# Fitting a nanobody to translation machinery-associated protein 16

A lone tryptophan marks a mostly helical site on translation machinery-associated protein 16 from Agaricomycetes, the target of this nanobody. All structures and binding changes here are computed from predicted interfaces, not measured.

Target sequence: MAPASTSKAAAATKKVKKEKLFHPASRKAGQLARHALRKGKLVDLYGFFYHAVPEEGVLTLEELHHIISDVWLTRFDEELEAERSARRKGRPKSAKEMKLEELKLREAEIYRTGMEVIDLTHPPTVELFRRWDQKEVAFIQLLRFIRIFSTDPQLALVSRPGKHLSITVPPPVPDDAMDLAEENEIKFA

Starting nanobody: QVQLQESGGGLVQAGGSLRLSCAASRSRLYAYTVNWYRQPPGMQRELVATIFVSLNTKYADSVKGRFTISRDRARNTVYLQMNSLKPEDTGVYYCNAIDLFKPRFGKGDYWGQGTQVTVSS

In silico complex, binder last:
């Protein structure tokens, strides 16, 4: 039987993505700007992981948490320290310092409430990921993703099972098997 | 700008042990892939060991089982523990750090000045 914790994690994930506080016209422009910025941040995140995985094997969940918490989330720490050191005593924080601090807080909150990442613990996904051209995000969308939490490091919820043929196996309860076959032929052209 | 300083080299008898250290200034070394290379007398520099940001490790076949690379985050230092040393381990050992966020520009590839290891028979 599927435990209720899977439902709870899914609900928490939806809650984290809720948008707030925009006028209708300003909201549409803000949504487009956030979408473009999010795509750029995702390419940076995927590029980081591409270079962080070893040439052989997969990561354990513990290792995946390690590279997120100790490497990815701290990537601006040197730049932030430089801003702090350059500030004269008694002066207010620079705009750059405040922006970096806000970004770190936001990313820590996403990690606490459910960060969606490529499933680098899944051998077929990692094998495919190593073949990525480091440019086309559409390829990444075919991979398996998990949602992981800084507060429960042993928990990993599959958020996207993966659409690439090398990942899919005949499902125990088939839904759209015909769509998968057509999708695979189209997506690699 | 990462500045790397190796230490811990010296003269040791075959079968002995040394621990090399690679310390960084101005950067957090745990955010870098770190390699140890060595250059034997009159030979090309060769890769000895790697520690990835994931903490996975890789070793040259010639040192596997005798050398251990590790990180100490609190001291911002990477170590190379070298046990059962042989005369062929003699050379200048270099620390190399690679910034994974800037690999395509070549700017994230930093080298120390090296530390001499001499293993006498």
């Amino acid at each position: 039987m599927a435990p209720a914790s899977t439902s709870k994690a899914a609900a928490a994930t939806k809650k984290v993505k809720k948008e707030k506080l925009f006028h209708p016209a300003s909201r549409k422009a803000g949504q487009l700007a956030r979408h473009a910025l999010r795509k750029g941040k995702l390419v940076d995140l995927y590029g980081f992981f591409y270079h962080a995985v070893p040439e052989e094997g997969v990561l354990t969940l513990e290792e995946l948490h390690h590279i997120i918490s100790d490497v990815w989330l701290t990537r601006f720490d040197e730049e932030l320290e430089a801003e702090r050191s350059a500030r004269r005593k008694g002066r207010p924080k620079s705009a750059k310092e405040m922006k970096l601090e806000e970004l770190k807080l936001r990313e820590a909150e996403i990690y606490r409430t459910g960060m969606e990442v490529i499933d680098l613990t899944h051998p077929p996904t990692v094998e495919l990921f190593r073949r990525w051209d480091q440019k086309e995000v559409a390829f990444i969308q075919l991979l398996r993703f998990i949602r992981i939490f800084s507060t429960d490091p042993q928990l990993a919820l599959v958020s996207r099972p993966g659409k690439h043929l090398s990942i899919t196996v005949p499902p125990p309860v088939p839904d759209d098997a015909m769509d998968l076959a057509e999708e695979n032929e189209i997506k690699f052209a | 700008q990462v500045q790397l300083q190796e230490s811990g080299g010296g003269l040791v008898q075959a079968g002995g042990s040394l621990r090399l250290s690679c310390a960084a200034s101005r950067s957090r070394l745990y955010a870098y892939t770190v390699n140890w290379y060595r250059q034997p007398p009159g030979m090309q520099r060769e890769l000895v060991a790697t520690i990835f940001v994931s903490l996975n490790t890789k070793y040259a076949d010639s040192v596997k089982g005798r050398f251990t690379i590790s990180r100490d985050r609190a001291r911002n230092t990477v170590y190379l523990q070298m046990n059962s040393l042989k005369p062929e381990d003699t050379g200048v050992y270099y620390c190399n750090a690679i910034d994974l966020f800037k690999p395509r520009f070549g700017k994230g590839d930093y080298w120390g000045q090296g530390t001499q290891v001499t293993v006498s028979s």

That tryptophan is target W72. Numbering runs sequentially along each chain, without an antibody scheme. Each design makes replacements in the template, the best nanobody so far, and is compared with it.

## Design 1

Problem: What does Y30S do in the binder's CDR1 loop?

Solution: It is predicted to be neutral, so the template stays. Tyrosine rests against target D70, whereas serine only grazes target V71. The ring's contact appears dispensable.

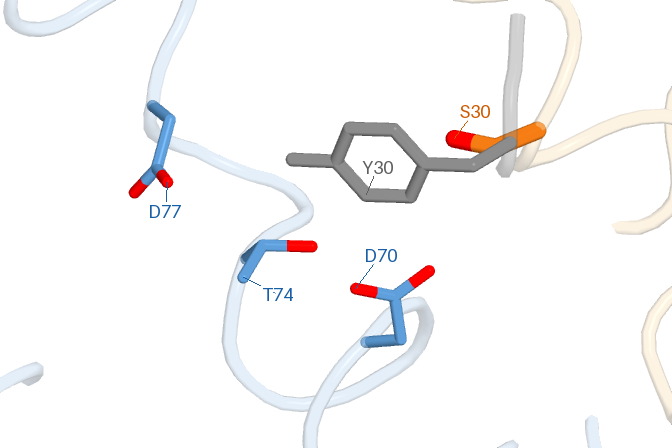
Y30S near target D70, T74 and D77, with the old side chain gray, the new one orange and target residues blue. In every panel, a dashed line is a polar contact in that particular model; the text goes by what most predictions agree on, which may be fewer bonds.

## Design 2

Problem: How does L100F in CDR3 fare?

Solution: It underperforms in silico and is dropped. Leucine contacts target H51 and A52, but phenylalanine keeps only H51. A flat, rigid ring probably fits here less well than a branched chain.

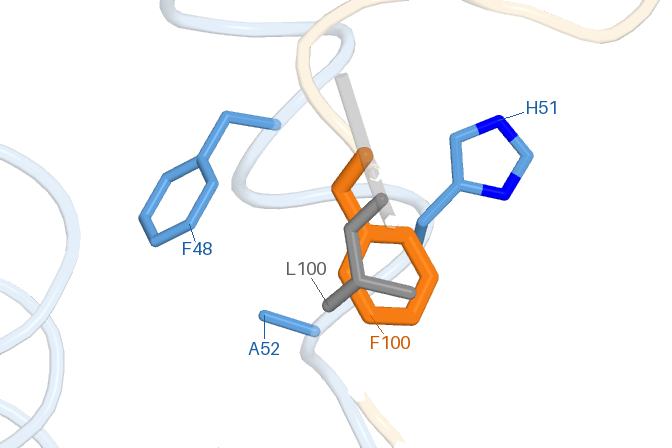
L100F with target F48, H51 and A52.

## Design 3

Problem: What follows from L55T in CDR2?

Solution: The ranking is about the same, and leucine stays. Both side chains lie against target H66, suggesting room for a smaller, more polar residue. Binder R104 also gains a salt bridge to target D44, without evident benefit.

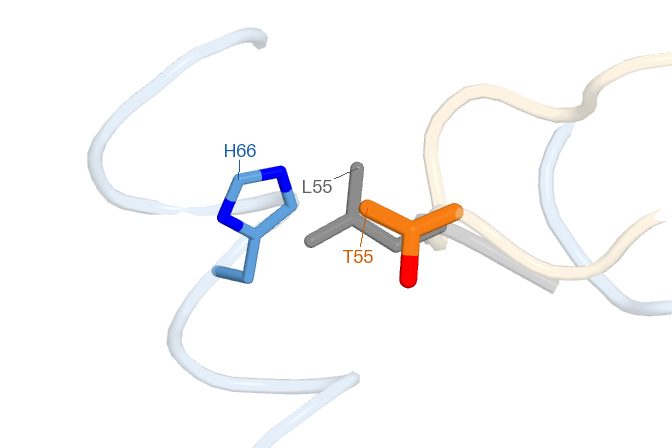
L55T beside target H66.

## Design 4

Problem: What happens with V53K in CDR2 and F101L in CDR3?

Solution: The pair is expected to reduce affinity sharply and is discarded. No reliable binding mode emerges. In the template, binder V53 contacts target A52 and I67, while binder F101 meets target F48, V71, W72 and R75. Adding charge to one largely nonpolar patch or removing the ring from the other could be responsible.

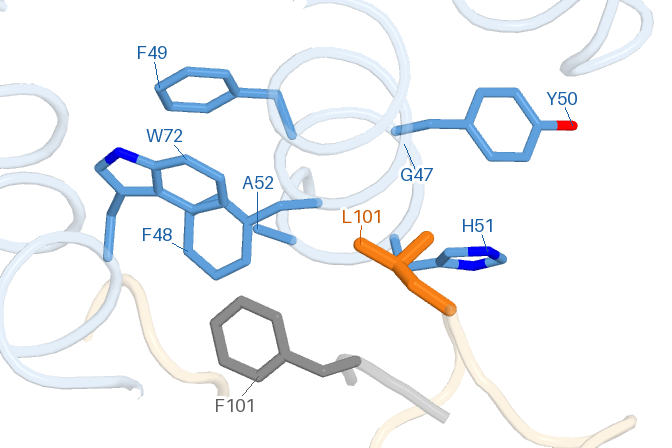
F101L overlaid on the template's pose, near target F48, H51 and W72.

## Design 5

Problem: How does Y32I in CDR1 combine with F101I?

Solution: The design ranks lower and is set aside. Neither residue at binder position 32 touches the target consistently. I101 keeps target F48, W72 and R75 but loses V71. Binder V53 also leaves target A52, and binder K58 loses its salt bridge to target E55. Either replacement could be at fault.

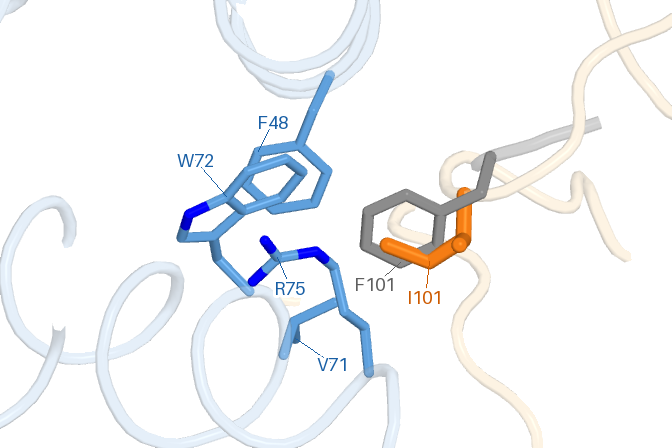
F101I among target F48, V71, W72 and R75.

## Design 6

Problem: What is the effect of Y30G with F101Y?

Solution: It is predicted to be strongly deleterious, so neither is kept. The binder cannot be placed with confidence. Glycine may loosen CDR1, or tyrosine's hydroxyl may be unwelcome beside target F48 and W72.

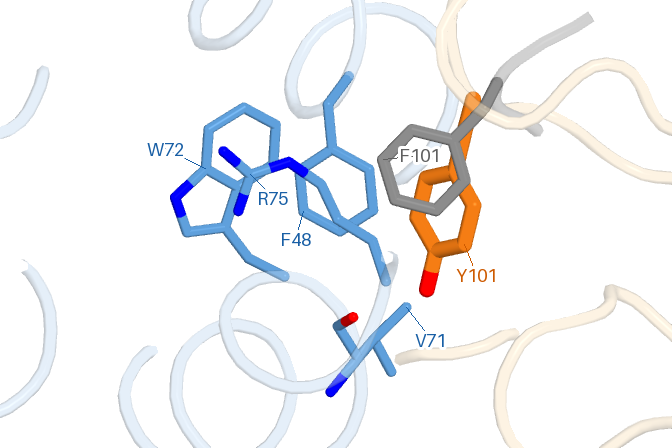
F101Y superimposed on the template's pose, with target F48, V71, W72 and R75.

## Design 7

Problem: How do A31D in CDR1 and S54P in CDR2 perform?

Solution: They underperform badly in silico and are rejected. No dependable pose results. Binder A31 had skimmed target V71, and binder S54 several target residues, including H66 and I67. Aspartate may resist a nonpolar neighbor, or proline may distort CDR2.

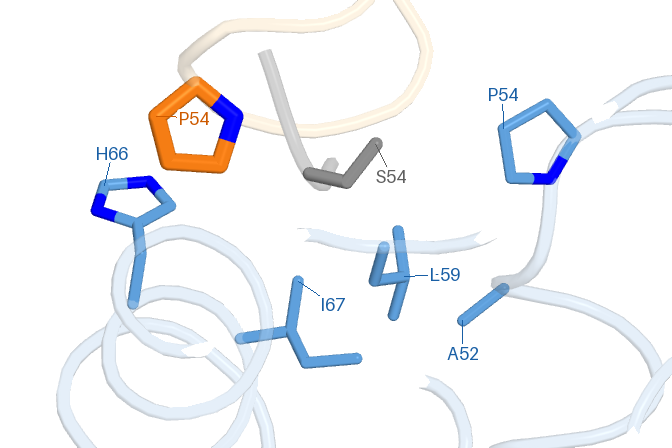
S54P laid onto the template's pose, near target A52, P54, H66 and I67.

## Design 8

Problem: What comes of F52Y and N56Q, both in CDR2?

Solution: They are expected to enhance affinity greatly, and this design becomes the template. Binder F52 had no stable contact, but tyrosine lies against target P54 and hydrogen-bonds to the target E55 backbone. Glutamine retains asparagine's contact with target P54, adds packing against E63, and hydrogen-bonds to E63 and the V58 backbone. The added hydroxyl and longer amide both plausibly help, though neither is tested alone.

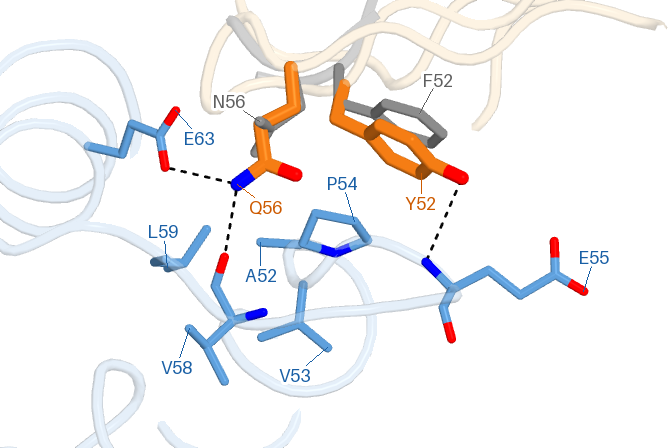
F52Y and N56Q with target P54, E55, V58 and E63.

## Design 9

Problem: Where does S27D in CDR1 with V53H rank?

Solution: It ranks far lower, leaving the template unchanged. The modelled placement is unreliable. Histidine may crowd target A52, I67 and V71, where valine nestles. Alternatively, aspartate may repel target E78, which serine brushed.

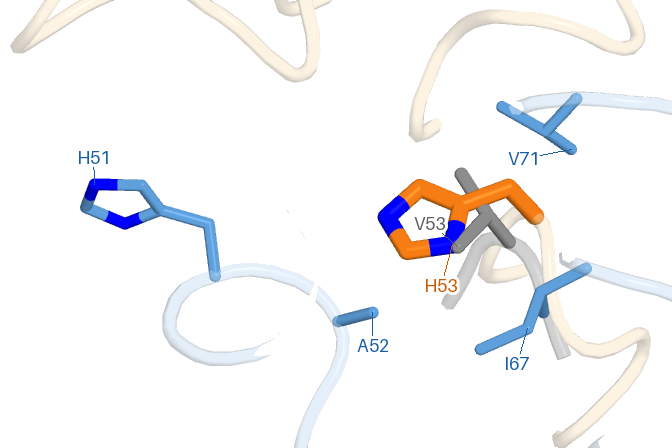
V53H near target H51, A52, I67 and V71.

## Design 10

Problem: What do Y30H and A31L do to CDR1?

Solution: This design outperforms the template in silico and succeeds it. Both old residues touched the target only lightly. Histidine now hydrogen-bonds to the target D70 backbone, and leucine reaches target V71 and R75. Together these gains seem to outweigh binder R28's lost backbone hydrogen bond to target E78.

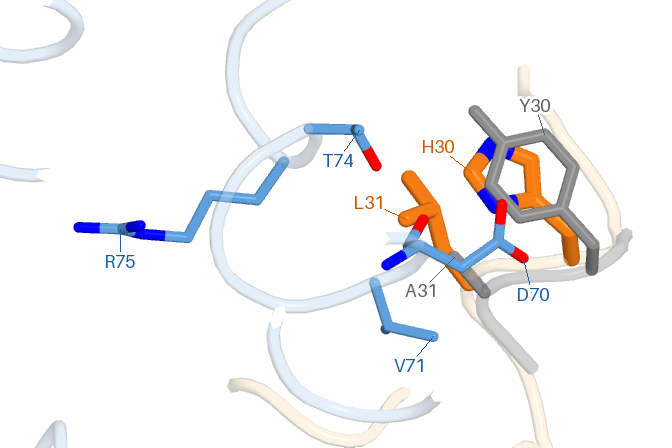
Y30H and A31L with target D70, V71, T74 and R75.

## Design 11

Problem: How does R26A in CDR1 fare alongside Y52V?

Solution: A large loss of affinity is predicted, and both are dropped. Binder position 26 skims target E78 either way. Valine loses tyrosine's contact with target P54, and binder V53 and S54 leave target I67. Binder R28 gains contacts with target D77 and E78, evidently too little compensation. Valine's short reach is the likelier cause, though unproven.

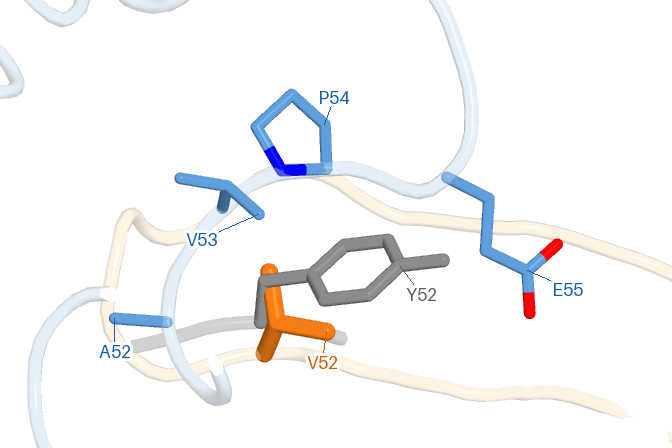
Y52V beside target P54 and E55.

## Design 12

Problem: What does F101P do by itself?

Solution: It is predicted to be strongly deleterious, so phenylalanine stays. Proline gives up target F48, W72 and R75 and contacts only H51. Binder V53 and S54 also lose target I67. Proline probably leaves the aromatic patch uncovered and may reshape CDR3.

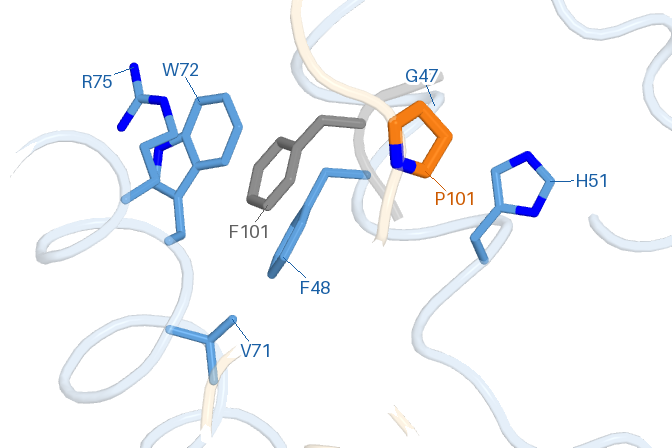
F101P with target F48, H51, W72 and R75.

## Design 13

Problem: What is the result of L100A?

Solution: It is expected to reduce affinity and is not retained. Leucine covers target F48, H51 and A52, while alanine just grazes the first two. CDR2 loses target I67 despite new polar contacts in CDR1. With design 2, this suggests a need for a medium-sized hydrophobic side chain.

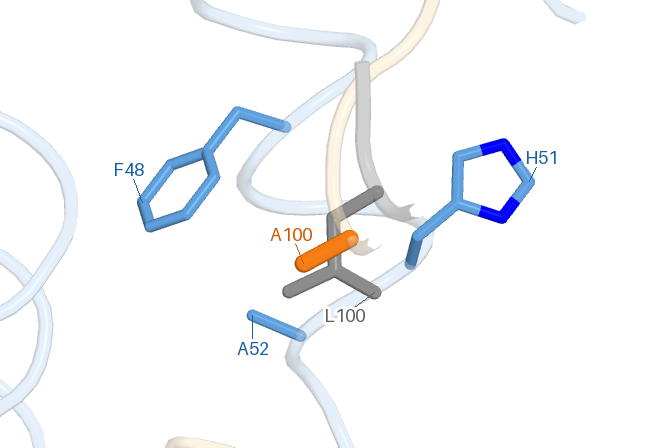
L100A near target F48, H51 and A52.

## Design 14

Problem: How does R26K pair with F101I?

Solution: The ranking hardly moves, and the template stands. Lysine, like arginine, brushes target E78. Isoleucine preserves the contacts with target F48, W72 and R75, while binder R28 gains target E78 and binder S54 loses target I67. A ring thus seems optional here, and design 5 may have suffered from Y32I or its different template.

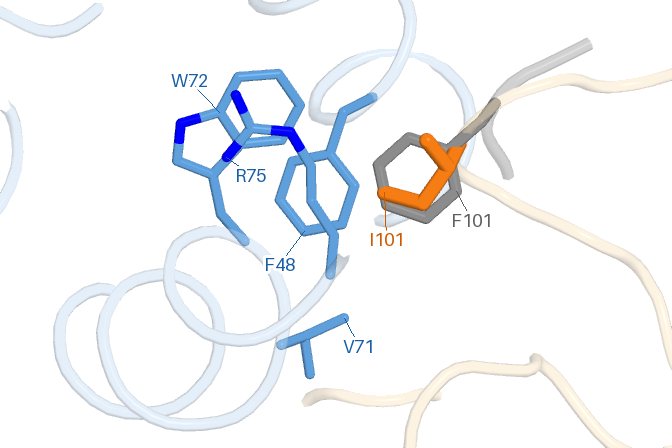
F101I with target F48, V71, W72 and R75.

## Design 15

Problem: What do R28K in CDR1 and S54Y produce?

Solution: The design ranks far lower and is abandoned. Lysine engages target E78 more closely than arginine did. Tyrosine extends serine's contact with target I67 to A52, V53, P54, L59 and E63. However, binder Y52 loses target P54, and binder V53 loses target A52 and its backbone hydrogen bond to H66. The bulky ring may displace its neighbors, although R28K could contribute.

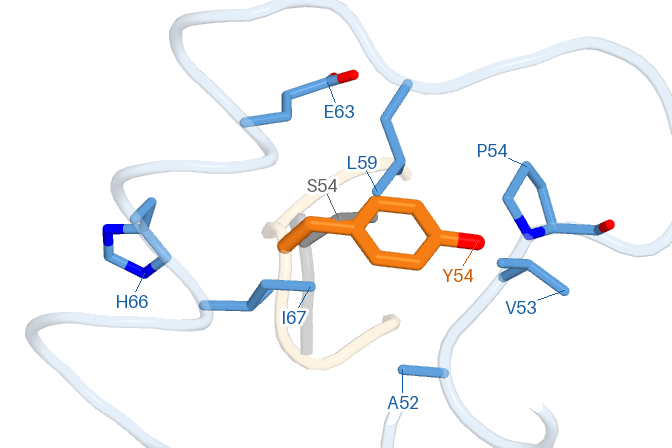
S54Y among target A52, P54, L59, E63 and I67.

## Design 16

Problem: What does P103I change in CDR3?

Solution: It is predicted to be beneficial and joins the template. Proline made no lasting contact, whereas isoleucine settles against target H51. Binder R104 gains target V43, and binder R28 packs and hydrogen-bonds with target E78. Extra nonpolar surface and a freer backbone may both help.

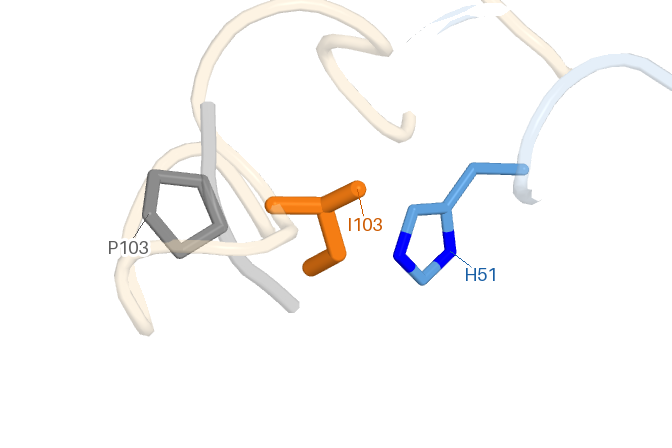
P103I beside target H51, with the old binder laid onto the new pose.

## Design 17

Problem: How do Y52L and V53T perform together?

Solution: They are predicted to be neutral and are not adopted. Leucine keeps tyrosine's contact with target P54. Threonine retains target V71 but loses A52, I67 and the backbone hydrogen bond to H66. CDR1 gains target R75 but loses hydrogen bonds to E78. The contacts do not explain why these losses cost so little.

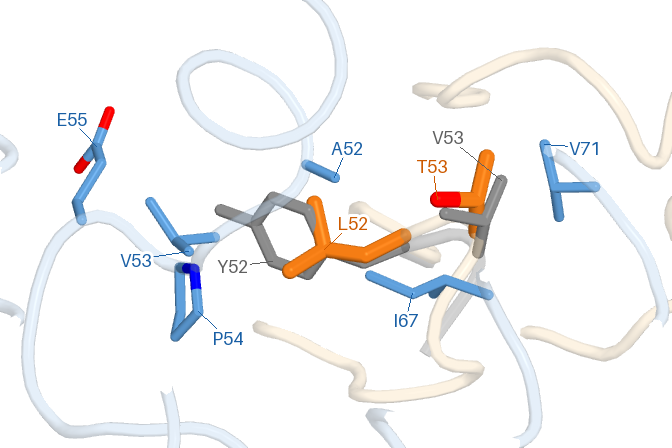
V53T and Y52L with target A52, P54, I67 and V71.

## What the target wants

The best nanobody is design 16, which carries Y30H, A31L, F52Y, N56Q and P103I. It far outperforms the starting design in silico, with a confidently predicted interface.

Final nanobody: QVQLQESGGGLVQAGGSLRLSCAASRSRLHLYTVNWYRQPPGMQRELVATIYVSLQTKYADSVKGRFTISRDRARNTVYLQMNSLKPEDTGVYYCNAIDLFKIRFGKGDYWGQGTQVTVSS

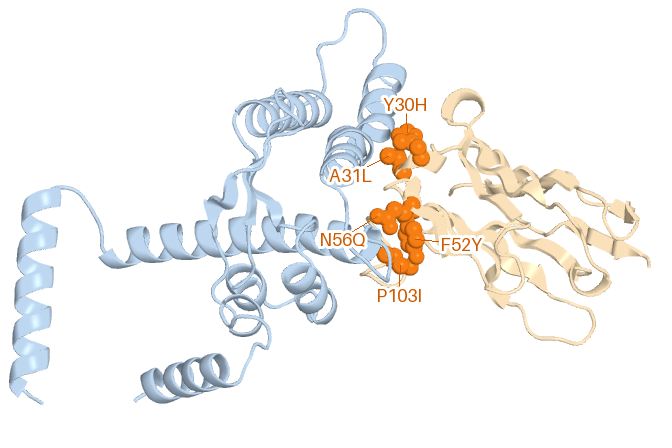
The final complex, with the target pale blue, the binder pale orange and side chains that differ from the start as orange spheres.

In CDR3, the predictions favor hydrophobic coverage: phenylalanine or isoleucine at 101 against target F48 and W72, leucine at 100 over target F48, H51 and A52, and isoleucine at 103 on target H51.

In CDR2, they favor tyrosine or perhaps leucine at 52 reaching target P54, compact residues at 53 and 54, and glutamine at 56 for hydrogen bonds to target V58 and E63. In CDR1, they favor H30 and L31 together, against target D70 and V71. Binder K58, R73 and R104 form modelled salt bridges with target E55, D70 and D44, though none is tested directly.

The predictions argue against proline at binder position 101 and alanine or phenylalanine at 100. Paired replacements also cast doubt on valine at 52, lysine or histidine at 53, proline or tyrosine at 54, tyrosine at 101, and aspartate at 27 or 31.